# A greasy patch with polar edges: a nanobody against a NusG-like domain

The target is a NusG-like N-terminal domain-containing protein from Alphaproteobacteria; NusG-family proteins are best known for associating with RNA polymerase during transcription. The binder is a nanobody, a single antibody domain that reaches its target mainly through three loops, CDR1, CDR2 and CDR3.

Target sequence: MVVSSDTSKWYVVHCHSGFEKKVADAIMDEAKKVELEDFINEVSVPTQAVVEVRRGVRVNSEKKFFPGYVLVKMVMNDDTWHLVRDIPKVSNF

Starting binder: EVQLVESGGGLVQPGGSLRLSCAASGYTFSRILLGWYRQAPGKGREFVAAIGPGGGPTYADSVKGRFTISRDNSKNTVYLQMNSLRAEDTAVYYCAALPVDLPSSLYWGQGTQVTVSS

Structure prediction before any mutation:
């Protein structure tokens, strides 16, 4: 718990364009399943908030800003590395 | 603060080539996710290409096979090699930067004009 906070760093995950949210969700879901959630602190899909008009109503939405990339704050070790690398649609880590 | 300066734009004939450069400063270059966007008159800003600290470029479908993004960490510079240029590539091209350690902090350059015309 405390160790993960002191040694966590941000890493770049390259994935198939269009799968960023699915990859981000899968990283967090798998971390819970294998009890690595203390070592995987945060997952971020780079987006920019955009106001759209749909059916005459203003709607806040998010547009993916760097397609193909997901950012992960985590402790790097063999277990977390394999967890992320083995997520479907991850190309490089 | 990240500062981004684009260069290399200009006027070129269809089928020609240009190489854009973007010099980055104010942050550890090896920790920046870099990209190129473009905006044609009357249109929204459109993704062109991105490249991470370890490589692994991503391209928009409209430029795959014609454009190559690259980075030179010794010069703190990202490049966009544009080949087989078409009239529809005419736009202001913007460099964009996302410091990996500040994933909500997006920075933009002021842009460089690319015009593809006979």
């Amino acid at each position: 718990m405390v160790v993960s906070s002191d040694t966590s760093k941000w890493y770049v995950v390259h994935c198939h364009s269009g799968f960023e949210k699915k990859v981000a969700d899968a990283i967090m879901d798998e971390a819970k399943k294998v009890e690595l959630e203390d070592f995987i602190n945060e997952v971020s899909v780079p987006t920019q908030a955009v106001v759209e008009v749909r059916r005459g109503v203003r709607v806040n939405s998010e547009k993916k800003f760097f397609p193909g990339y997901v950012l992960v704050k985590m402790v790097m070790n063999d277990d977390t590395w394999h967890l992320v690398r083995d997520i479907p649609k991850v190309s490089n880590f | 603060e990240v500062q981004l300066v684009e260069s290399g734009g200009g006027l070129v004939q269809p089928g020609g080539s240009l190489r854009l450069s973007c010099a980055a400063s104010g942050y550890t270059f090896s920790r920046i996710l870099l990209g190129w966007y473009r905006q044609a008159p009357g249109k929204g800003r459109e993704f062109v290409a991105a490249i991470g600290p370890g490589g692994g470029p991503t391209y928009a479908d409209s430029v795959k096979g014609r454009f190559t993004i690259s980075r030179d960490n010794s010069k703190n510079t990202v490049y966009l090699q544009m080949n087989s240029l078409r009239a529809e590539d005419t736009a202001v091209y913007y460099c964009a930067a996302l410091p990996v350690d500040l994933p909500s902090s997006l920075y933009w350059g002021q842009g460089t004009q690319v015009t593809v015309s006979s």

Residues are numbered sequentially along each chain, not by an antibody scheme.

The site poses a mixed chemical problem. Its centre is greasy and aromatic: the target's Trp10, Val12, Phe65, Phe66, Tyr69 and Leu71 all offer surface that prefers to be covered. Around them lie polar groups, including His14, Asn92 and the exposed backbone of Thr47 and Pro67, which look for hydrogen bonds. A binder has to cover the first without neglecting the second.

Everything here is calculated: a model predicts each structure, and a score computed from it, not a laboratory measurement, decides each outcome. Each step changes several residues of the current best design, called the template.

## Step 1: G56T + L98M + P103L

What happens when CDR2 gains a small polar side chain at 56, while CDR3 swaps leucine for flexible methionine at 98 and proline for leucine at 103?

Result: predicted binding is stronger, and all three changes enter the template. Gly56 uses its backbone to hydrogen-bond the target's His14 and Tyr69. Thr56 keeps the Tyr69 bond, packs against His14 and adds a hydrogen bond to Asn92. Met98 still covers Pro46 and Phe66 and now reaches Leu71, which Leu103 also touches alongside Trp10. A likely reason is the extra greasy cover over Leu71, though the three changes cannot be separated.

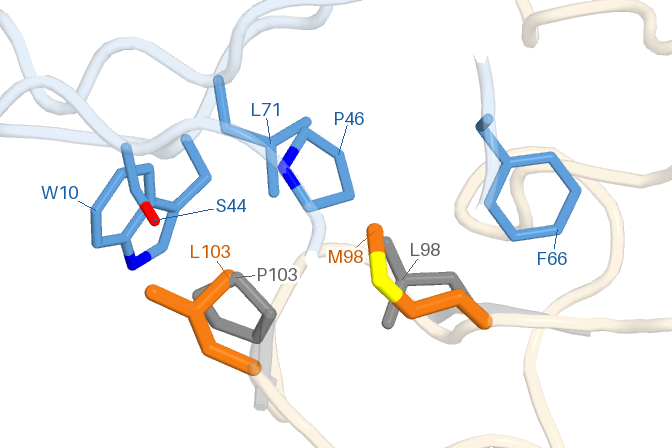
Changes L98M and P103L near the target's Trp10, Ser44, Pro46, Phe66 and Leu71, with the old side chains in gray, the new ones in orange and the target's residues in blue. Each close-up shows one of several predicted models, with close polar atoms joined by dashes; the text goes by what most predictions agree on, which may be fewer bonds.

## Step 2: M98V + L103P + L106Q

CDR3 changes again: a shorter, branched side chain at 98, proline back at 103, and a polar glutamine in place of leucine at 106. Does the loop gain or lose by it?

Result: the new version is predicted to bind more tightly and becomes the template. Val98 gives up Pro46 and Leu71 but touches both Phe65 and Phe66. Pro103 rests on Trp10, Ser44 and Leu71. Gln106 stays against Phe65, and its side chain now hydrogen-bonds the backbone of Thr47, something leucine cannot do. That new bond may well contribute, but the step does not isolate it.

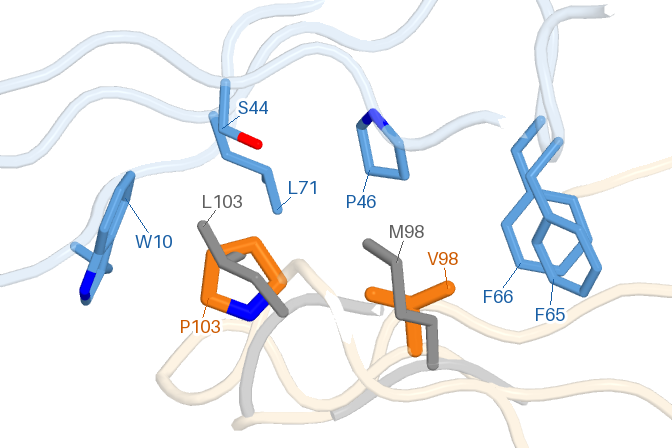
Changes M98V and L103P near the target's Trp10, Ser44, Pro46, Phe65, Phe66 and Leu71.

## Step 3: T58G + A96V + P103I

Can CDR2 do without the threonine side chain at 58, while CDR3 takes on bulkier valine at 96 and isoleucine at 103?

Result: predicted binding is far weaker, so the template stands. Thr58 hydrogen-bonds His14 and the backbone of Pro67 through its side chain, and packs on Pro67. Gly58 has no side chain to do this and offers only a backbone bond to Tyr69. Val96 keeps its predecessor's contacts with Phe65 and Phe66, while Ile103 holds Leu71 but loses Trp10 and Ser44. Arg31 also drops its bond to the backbone of Trp10. The missing polar contacts at 58 are a plausible part of the cost.

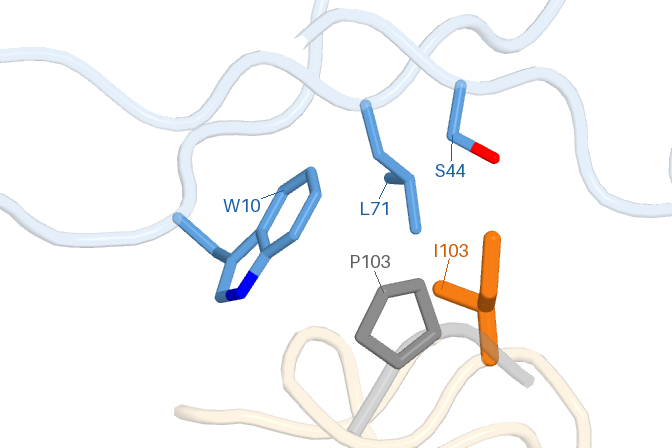
Change P103I near the target's Trp10, Ser44 and Leu71.

## Step 4: T56S + P57F

Two neighbours in CDR2 change together: threonine 56 shrinks to serine, and proline 57 becomes a large aromatic phenylalanine. How does the loop respond?

Result: this pair is predicted to bind more tightly, and both changes are carried forward. Ser56 leaves Asn92 and settles on Tyr69, packing there and hydrogen-bonding it through both backbone and side chain, while still touching His14. Phe57 keeps the backbone bond to His14 and adds one to Tyr69. Serine's smaller size may let it sit closer to Tyr69. The contacts show no clear role for the phenylalanine ring itself.

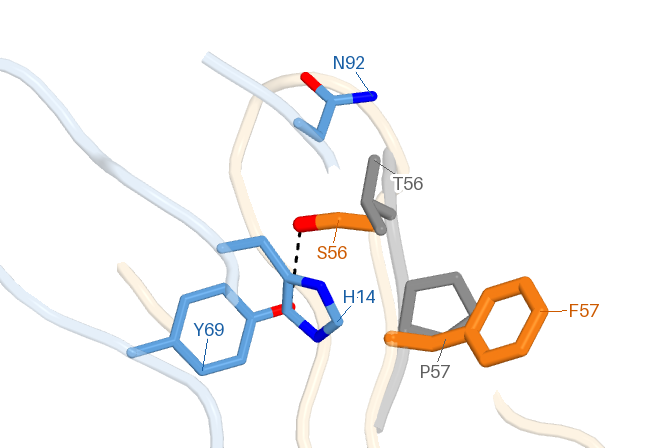
Changes T56S and P57F near the target's His14, Tyr69 and Asn92.

## Step 5: R31K + L33N

In CDR1, arginine 31 becomes lysine, which keeps the positive charge, and leucine 33 becomes asparagine, which is similar in size but polar. Is that a fair exchange?

Result: the pair is predicted to bind far more weakly, and the template is unchanged. In the template, Arg31 hydrogen-bonds the backbone of Trp10, and Leu33 sits among Val12, Phe66, Tyr69 and Leu71. The model finds no placement of the variant that it trusts, so there are no new contacts to compare. Putting a polar amide into such greasy surroundings is a probable problem, although the lysine could share the blame.

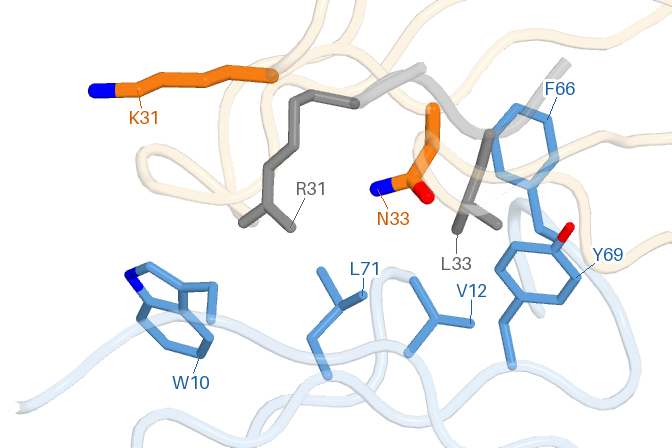
Changes R31K and L33N near the target's Trp10, Val12, Phe66, Tyr69 and Leu71.

## Step 6: A50W + V100M

Would larger side chains cover more of the target? Here tiny alanine 50 in CDR2 becomes tryptophan, and valine 100 in CDR3 becomes methionine.

Result: predicted binding is much weaker, and neither change is kept. Locally, both newcomers look busy: Trp50 holds Phe66 and Tyr69 while adding His14 and a hydrogen bond to the backbone of Pro67, and Met100 adds Tyr11 to Trp10 and Val12. Elsewhere, Leu33 loses Leu71, Gly52 loses its backbone bond to Tyr69, and Pro53 loses Val12. The bulk of tryptophan may be pushing these neighbours away.

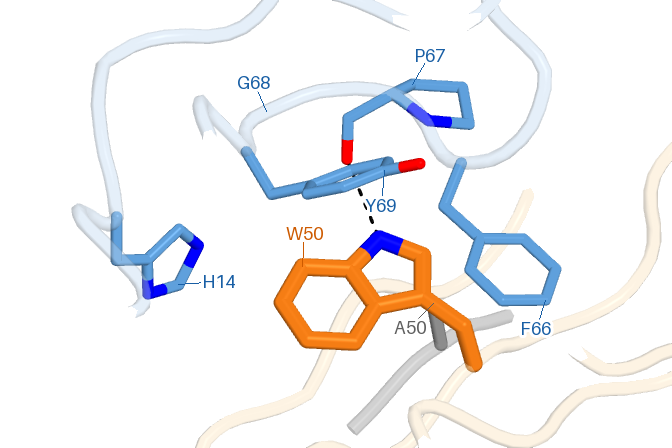
Change A50W near the target's His14, Phe66, Pro67, Gly68 and Tyr69.

## Step 7: G35S + G52A + V98Y

Two glycines, at 35 in CDR1 and 52 in CDR2, each gain a small side chain, and valine 98 in CDR3 becomes tyrosine. Is there room?

Result: the trio is predicted to bind far more weakly, so the template remains as it was. There, Gly35 only grazes Phe66, Gly52 makes a backbone hydrogen bond to Tyr69, and Val98 nestles against Pro46, Phe65 and Phe66. The variant has no pose firm enough to show what replaces them. Crowding is a reasonable suspicion, since all three changes add bulk, but nothing here says which matters most.

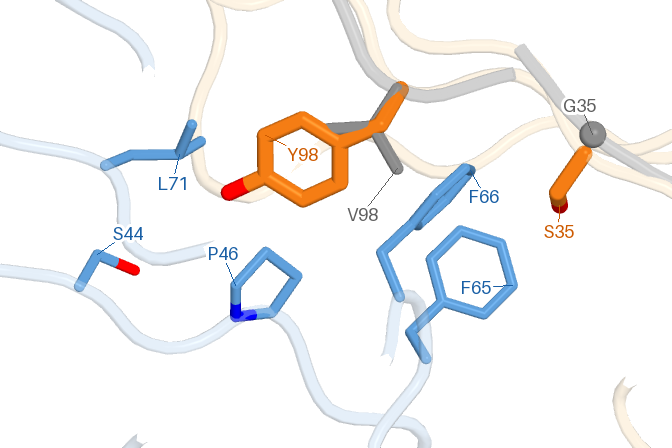
Changes G35S and V98Y near the target's Ser44, Pro46, Phe65, Phe66 and Leu71.

## Step 8: G52Y + F57Y

What do two tyrosines bring to CDR2, one replacing glycine 52 and the other adding a hydroxyl to the ring at 57?

Result: a large loss in predicted binding, and the template carries on. Tyr52 packs against His14 and Tyr69, but the backbone bond from position 52 to Tyr69 is gone. Tyr57 merely brushes Tyr69, where Phe57 had backbone bonds to both His14 and Tyr69. Leu33 and Pro53 also let go of Val12. The large side chain at 52 probably disturbs the close fit of this loop.

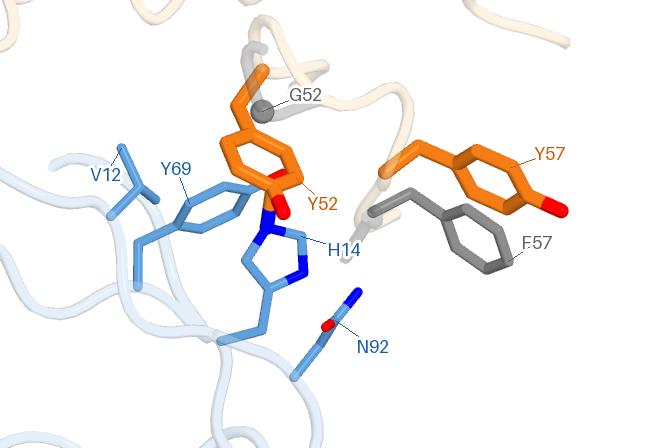
Changes G52Y and F57Y near the target's Val12, His14, Tyr69 and Asn92.

## Step 9: V98N + V100I + Q106L

CDR3 is altered at three points: polar asparagine at 98, slightly larger isoleucine at 100, and leucine back at 106. Does this mix suit the site?

Result: it is predicted to bind more weakly, and the template keeps its own residues. Asn98 touches the same Pro46, Phe65 and Phe66 as valine did. Ile100 stays on Val12 but trades Trp10 for Leu71. Leu106 holds Phe65 and adds Gln48, yet cannot make the hydrogen bond to the Thr47 backbone. Losing that bond is one likely cost among several possible ones.

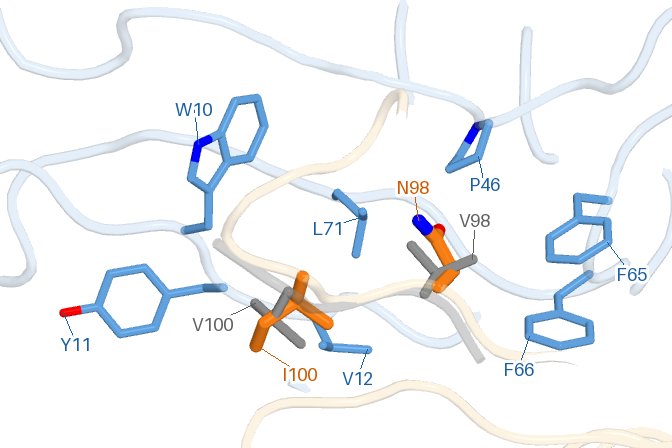
Changes V98N and V100I near the target's Trp10, Tyr11, Val12, Pro46, Phe65, Phe66 and Leu71.

## Step 10: L33Y + L34M + F57W

Can CDR1 accept an aromatic tyrosine at 33 and a methionine at 34, with a still larger ring, tryptophan, at 57 in CDR2?

Result: predicted binding falls sharply, and none of the three is adopted. Tyr33 retains Phe66, Tyr69 and Leu71 but misses Val12. Met34 only skims Phe66, just as Leu34 does, and Trp57 preserves both backbone bonds. Nearby, Val98 loses Phe66 while Val100 picks up Tyr11. Tyrosine may be too large for leucine's place, but these modest shifts do not fully explain so big a drop.

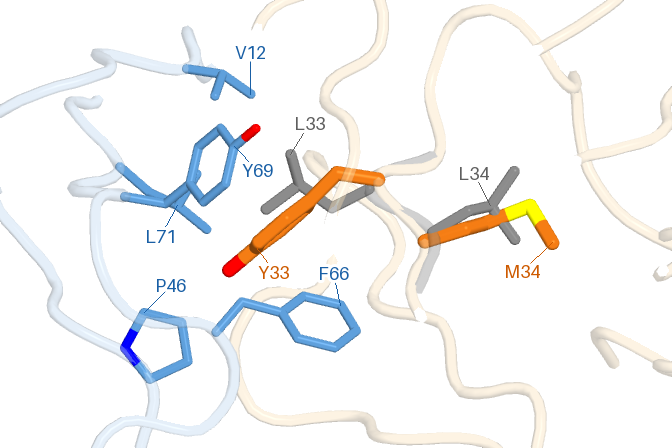
Changes L33Y and L34M near the target's Val12, Pro46, Phe66, Tyr69 and Leu71.

## Step 11: A50V + T58I

In CDR2, alanine 50 grows into valine, and threonine 58 becomes isoleucine, which is branched like threonine but has no hydroxyl. Is grease enough here?

Result: the design is predicted to bind more weakly, leaving the template in place. Val50 makes the same contacts with Phe66 and Tyr69 as alanine. Ile58 packs on His14, Pro67 and Gly68, but both side-chain hydrogen bonds, to His14 and to the Pro67 backbone, disappear. Leu33 also loses Val12 and Leu71. The lost polar bonds at 58 offer a sensible partial explanation.

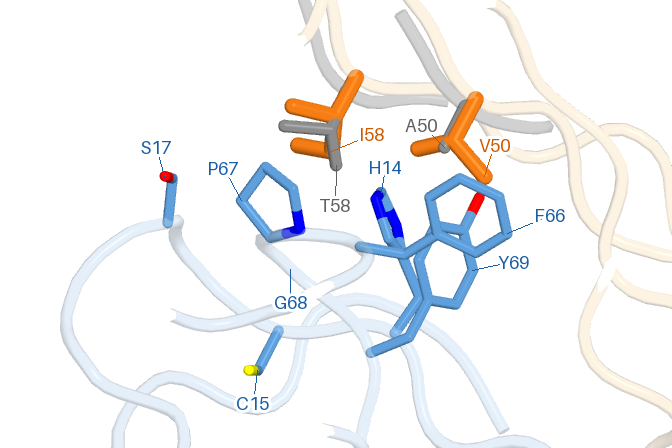
Changes A50V and T58I near the target's His14, Cys15, Ser17, Phe66, Pro67, Gly68 and Tyr69.

## Step 12: F57S + V100L + Q106S

Two side chains shrink to serine, at 57 in CDR2 and 106 in CDR3, while valine 100 lengthens to leucine. What does the interface make of it?

Result: much weaker predicted binding, so the template is retained. Ser57 keeps the backbone bond to His14 but not the one to Tyr69. Leu100 moves from Trp10 to Leu71 while staying on Val12. Ser106 still touches Phe65 but no longer bonds the Thr47 backbone, perhaps because its side chain is too short. Ser56 loses its side-chain bond to Tyr69, and Pro103 loses Leu71.

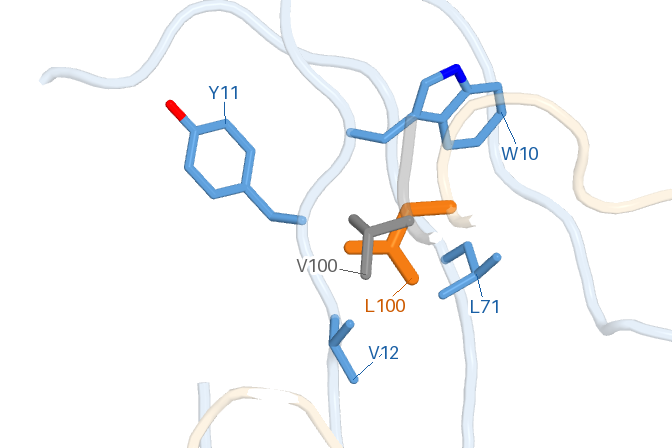
Change V100L near the target's Trp10, Tyr11, Val12 and Leu71.

## Step 13: S56N + F57T + Q106L

How does CDR2 fare with longer, polar asparagine at 56 and small threonine at 57, while CDR3 again carries leucine at 106?

Result: the combination is predicted to bind far more weakly and goes no further. Asn56 turns towards Asn92, bonding and packing there, and keeps His14 and a backbone bond to Tyr69, but loses its side-chain contacts with Tyr69. Thr57 bonds only His14. Leu106 remains on Phe65 without the Thr47 bond, and Leu33 loses Val12 and Leu71. Leucine's inability to replace glutamine's polar bond probably adds to the loss.

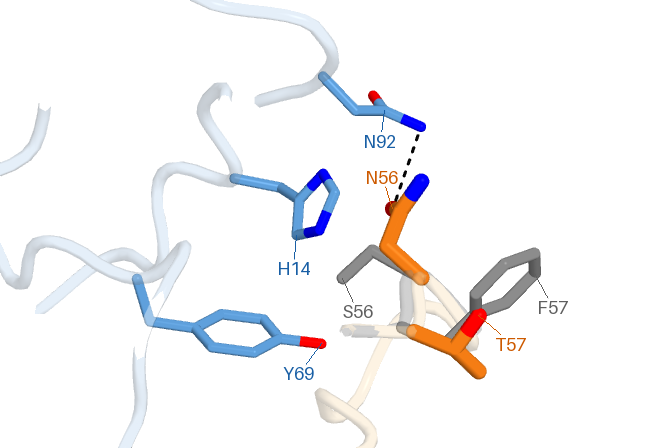
Changes S56N and F57T near the target's His14, Tyr69 and Asn92.

## Step 14: L34W + I51W + D101I

These positions lie at the margins of the contact surface. Can leucine 34 and isoleucine 51 become tryptophans, and the charged aspartate 101 become greasy isoleucine?

Result: predicted binding drops by a large margin, and the template is untouched. Direct contacts at the three sites hardly differ: position 34 still grazes Phe66, 51 grazes Tyr69, and 101 grazes Trp10. The changes appear next door, where Leu33 loses Leu71, Tyr37 loses a hydrogen bond to Gln48, and Phe47 loses Phe66. Two bulky tryptophans may be disturbing the binder's own packing.

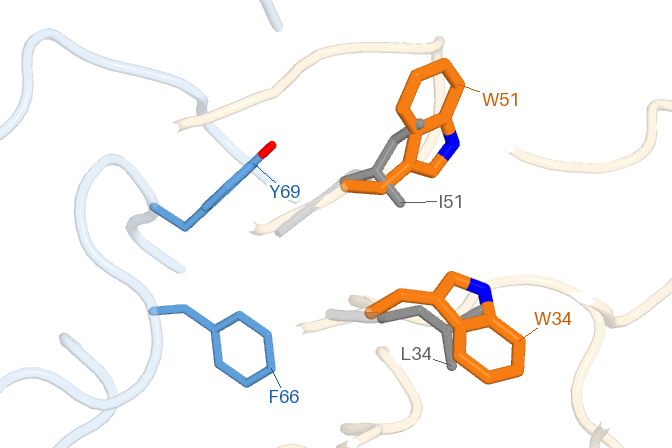
Changes L34W and I51W near the target's Phe66 and Tyr69.

## Step 15: I51V + P103L

Isoleucine 51 in CDR2 loses one carbon to become valine, and leucine returns at 103 in CDR3. Does leucine suit the present loop?

Result: this pair is predicted to bind more weakly, and proline 103 stays in the template. Val51 skims Tyr69 just as isoleucine does. Leu103 settles on nothing in the target, whereas Pro103 covers Trp10, Ser44 and Leu71, and Leu33 also loses Leu71. The lost greasy cover at 103 fits the result. Leucine did touch Trp10 and Leu71 in step 1, when residues 98 and 106 were different, so its value seems to depend on its neighbours.

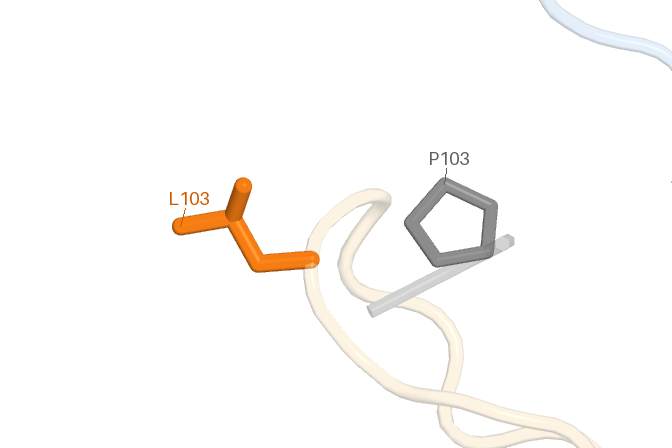
Change P103L, with the old binder laid onto the new pose and no target residue close enough to be drawn.

## Step 16: G52A + F57P + Q106P

Alanine replaces glycine 52, proline returns at 57, and a second proline replaces glutamine 106. Can the loops absorb all three?

Result: predicted binding is far weaker, and the template holds. Ala52 packs on Tyr69 but gives up the backbone bond to it, and Pro57 only grazes His14 and Tyr69. Pro106 keeps Phe65, but its side chain has no polar group to bond the Thr47 backbone, a probable contributor to the loss. New hydrogen bonds from Ala50, Ser56 and Thr58 to Tyr69 or His14 evidently do not compensate.

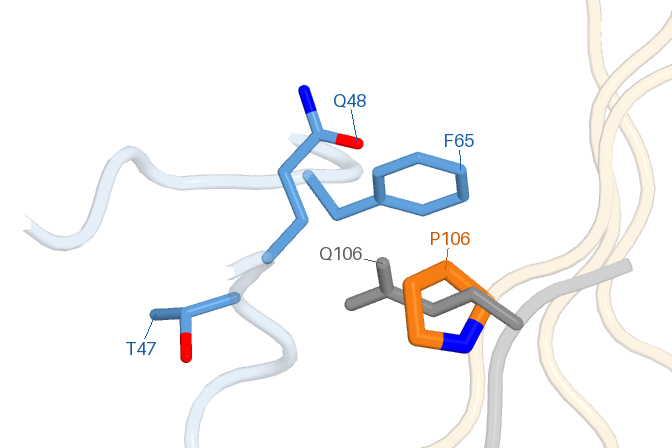
Change Q106P near the target's Thr47, Gln48 and Phe65.

## Step 17: L33R + F57S + A96H

What if leucine 33 becomes a long, charged arginine, phenylalanine 57 a serine, and small alanine 96 a histidine?

Result: the variant is predicted to bind much more weakly, and the template does not move. It yields no trustworthy placement, so only the template's contacts can be read: Leu33 among Val12, Phe66, Tyr69 and Leu71, Phe57 bonding His14 and Tyr69 through its backbone, and Ala96 against Phe65 and Phe66. A positive charge amid that greasy cluster is a likely difficulty, though not a proven sole cause.

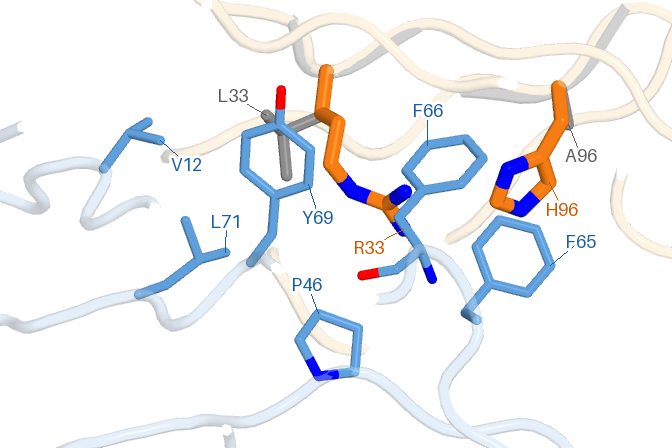
Changes L33R and A96H, with the variant laid onto the earlier design's pose, near the target's Val12, Pro46, Phe65, Phe66, Tyr69 and Leu71.

## Step 18: D101Y + P103F

CDR3 receives two aromatic rings, tyrosine for aspartate at 101 and phenylalanine for proline at 103. Do they suit a site with so many rings of its own?

Result: predicted binding is far weaker, and both changes are dropped. Yet Tyr101 now packs on Trp10, which Asp101 only grazes, and Phe103 keeps proline's contacts with Trp10, Ser44 and Leu71. The one recorded loss is Leu33's contact with Leu71. Crowding from two large rings is possible, but the contacts alone do not account for the size of the drop.

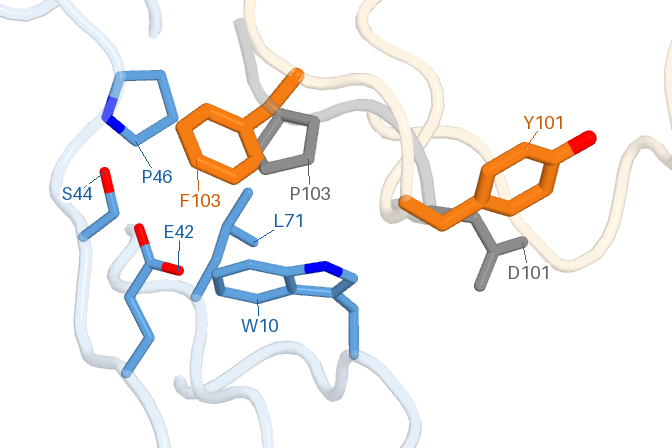
Changes D101Y and P103F near the target's Trp10, Glu42, Ser44, Pro46 and Leu71.

## The final design

The best design is the template from step 4. It differs from the starting binder by G56S + P57F + L98V + L106Q, and is predicted to bind far more tightly.

Final binder: EVQLVESGGGLVQPGGSLRLSCAASGYTFSRILLGWYRQAPGKGREFVAAIGPGGSFTYADSVKGRFTISRDNSKNTVYLQMNSLRAEDTAVYYCAAVPVDLPSSQYWGQGTQVTVSS

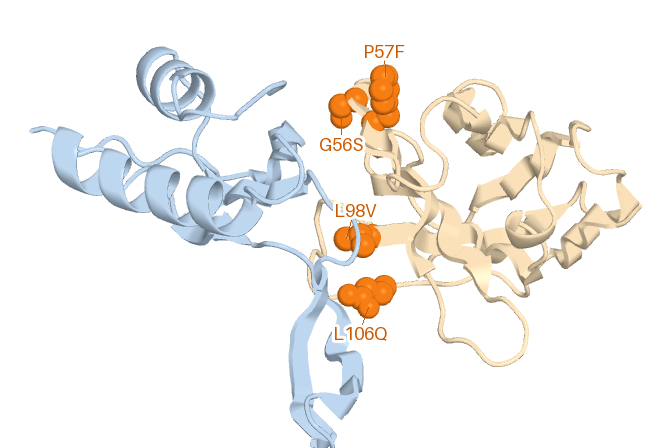
The whole final complex, with the target in pale blue, the binder in pale orange, and the side chains that differ from the start as orange spheres.

## What this target wants from a binder

Every step changes more than one residue, so these lessons describe what the predictions favor, not the proven effect of any single change.

At the greasy centre, the predictions favor snug, modest side chains. Leucine at 33 covers Val12, Phe66, Tyr69 and Leu71; asparagine, tyrosine and arginine all appear in much weaker designs. Alanine at 50 and 96 and valine at 98 and 100 also belong to the best design, and no larger replacement tried there in the final template helps. Proline at 103 covers Trp10, Ser44 and Leu71, although leucine was part of one early gain.

At the edges, the predictions favor precise polar contacts. Threonine 58 serves His14 and the Pro67 backbone, and both replacements lose those bonds. Glutamine 106 reaches the Thr47 backbone, which leucine, serine and proline do not. Serine 56 engages Tyr69 and His14. Glycine 52 offers Tyr69 a backbone bond that is missing wherever a substitute's contacts can be read. Phenylalanine 57 is favored over every alternative tried since it arrived, but always in combination, and its ring has no clear recorded role.

What to avoid, then, is polar or charged groups at 33, extra bulk in the tight centre, and greasy replacements where a side chain makes a hydrogen bond. Tryptophans at 34 and 51, beside the interface, also look risky. A new contact is not a gain in itself: several much weaker designs add one while neighbouring residues lose theirs.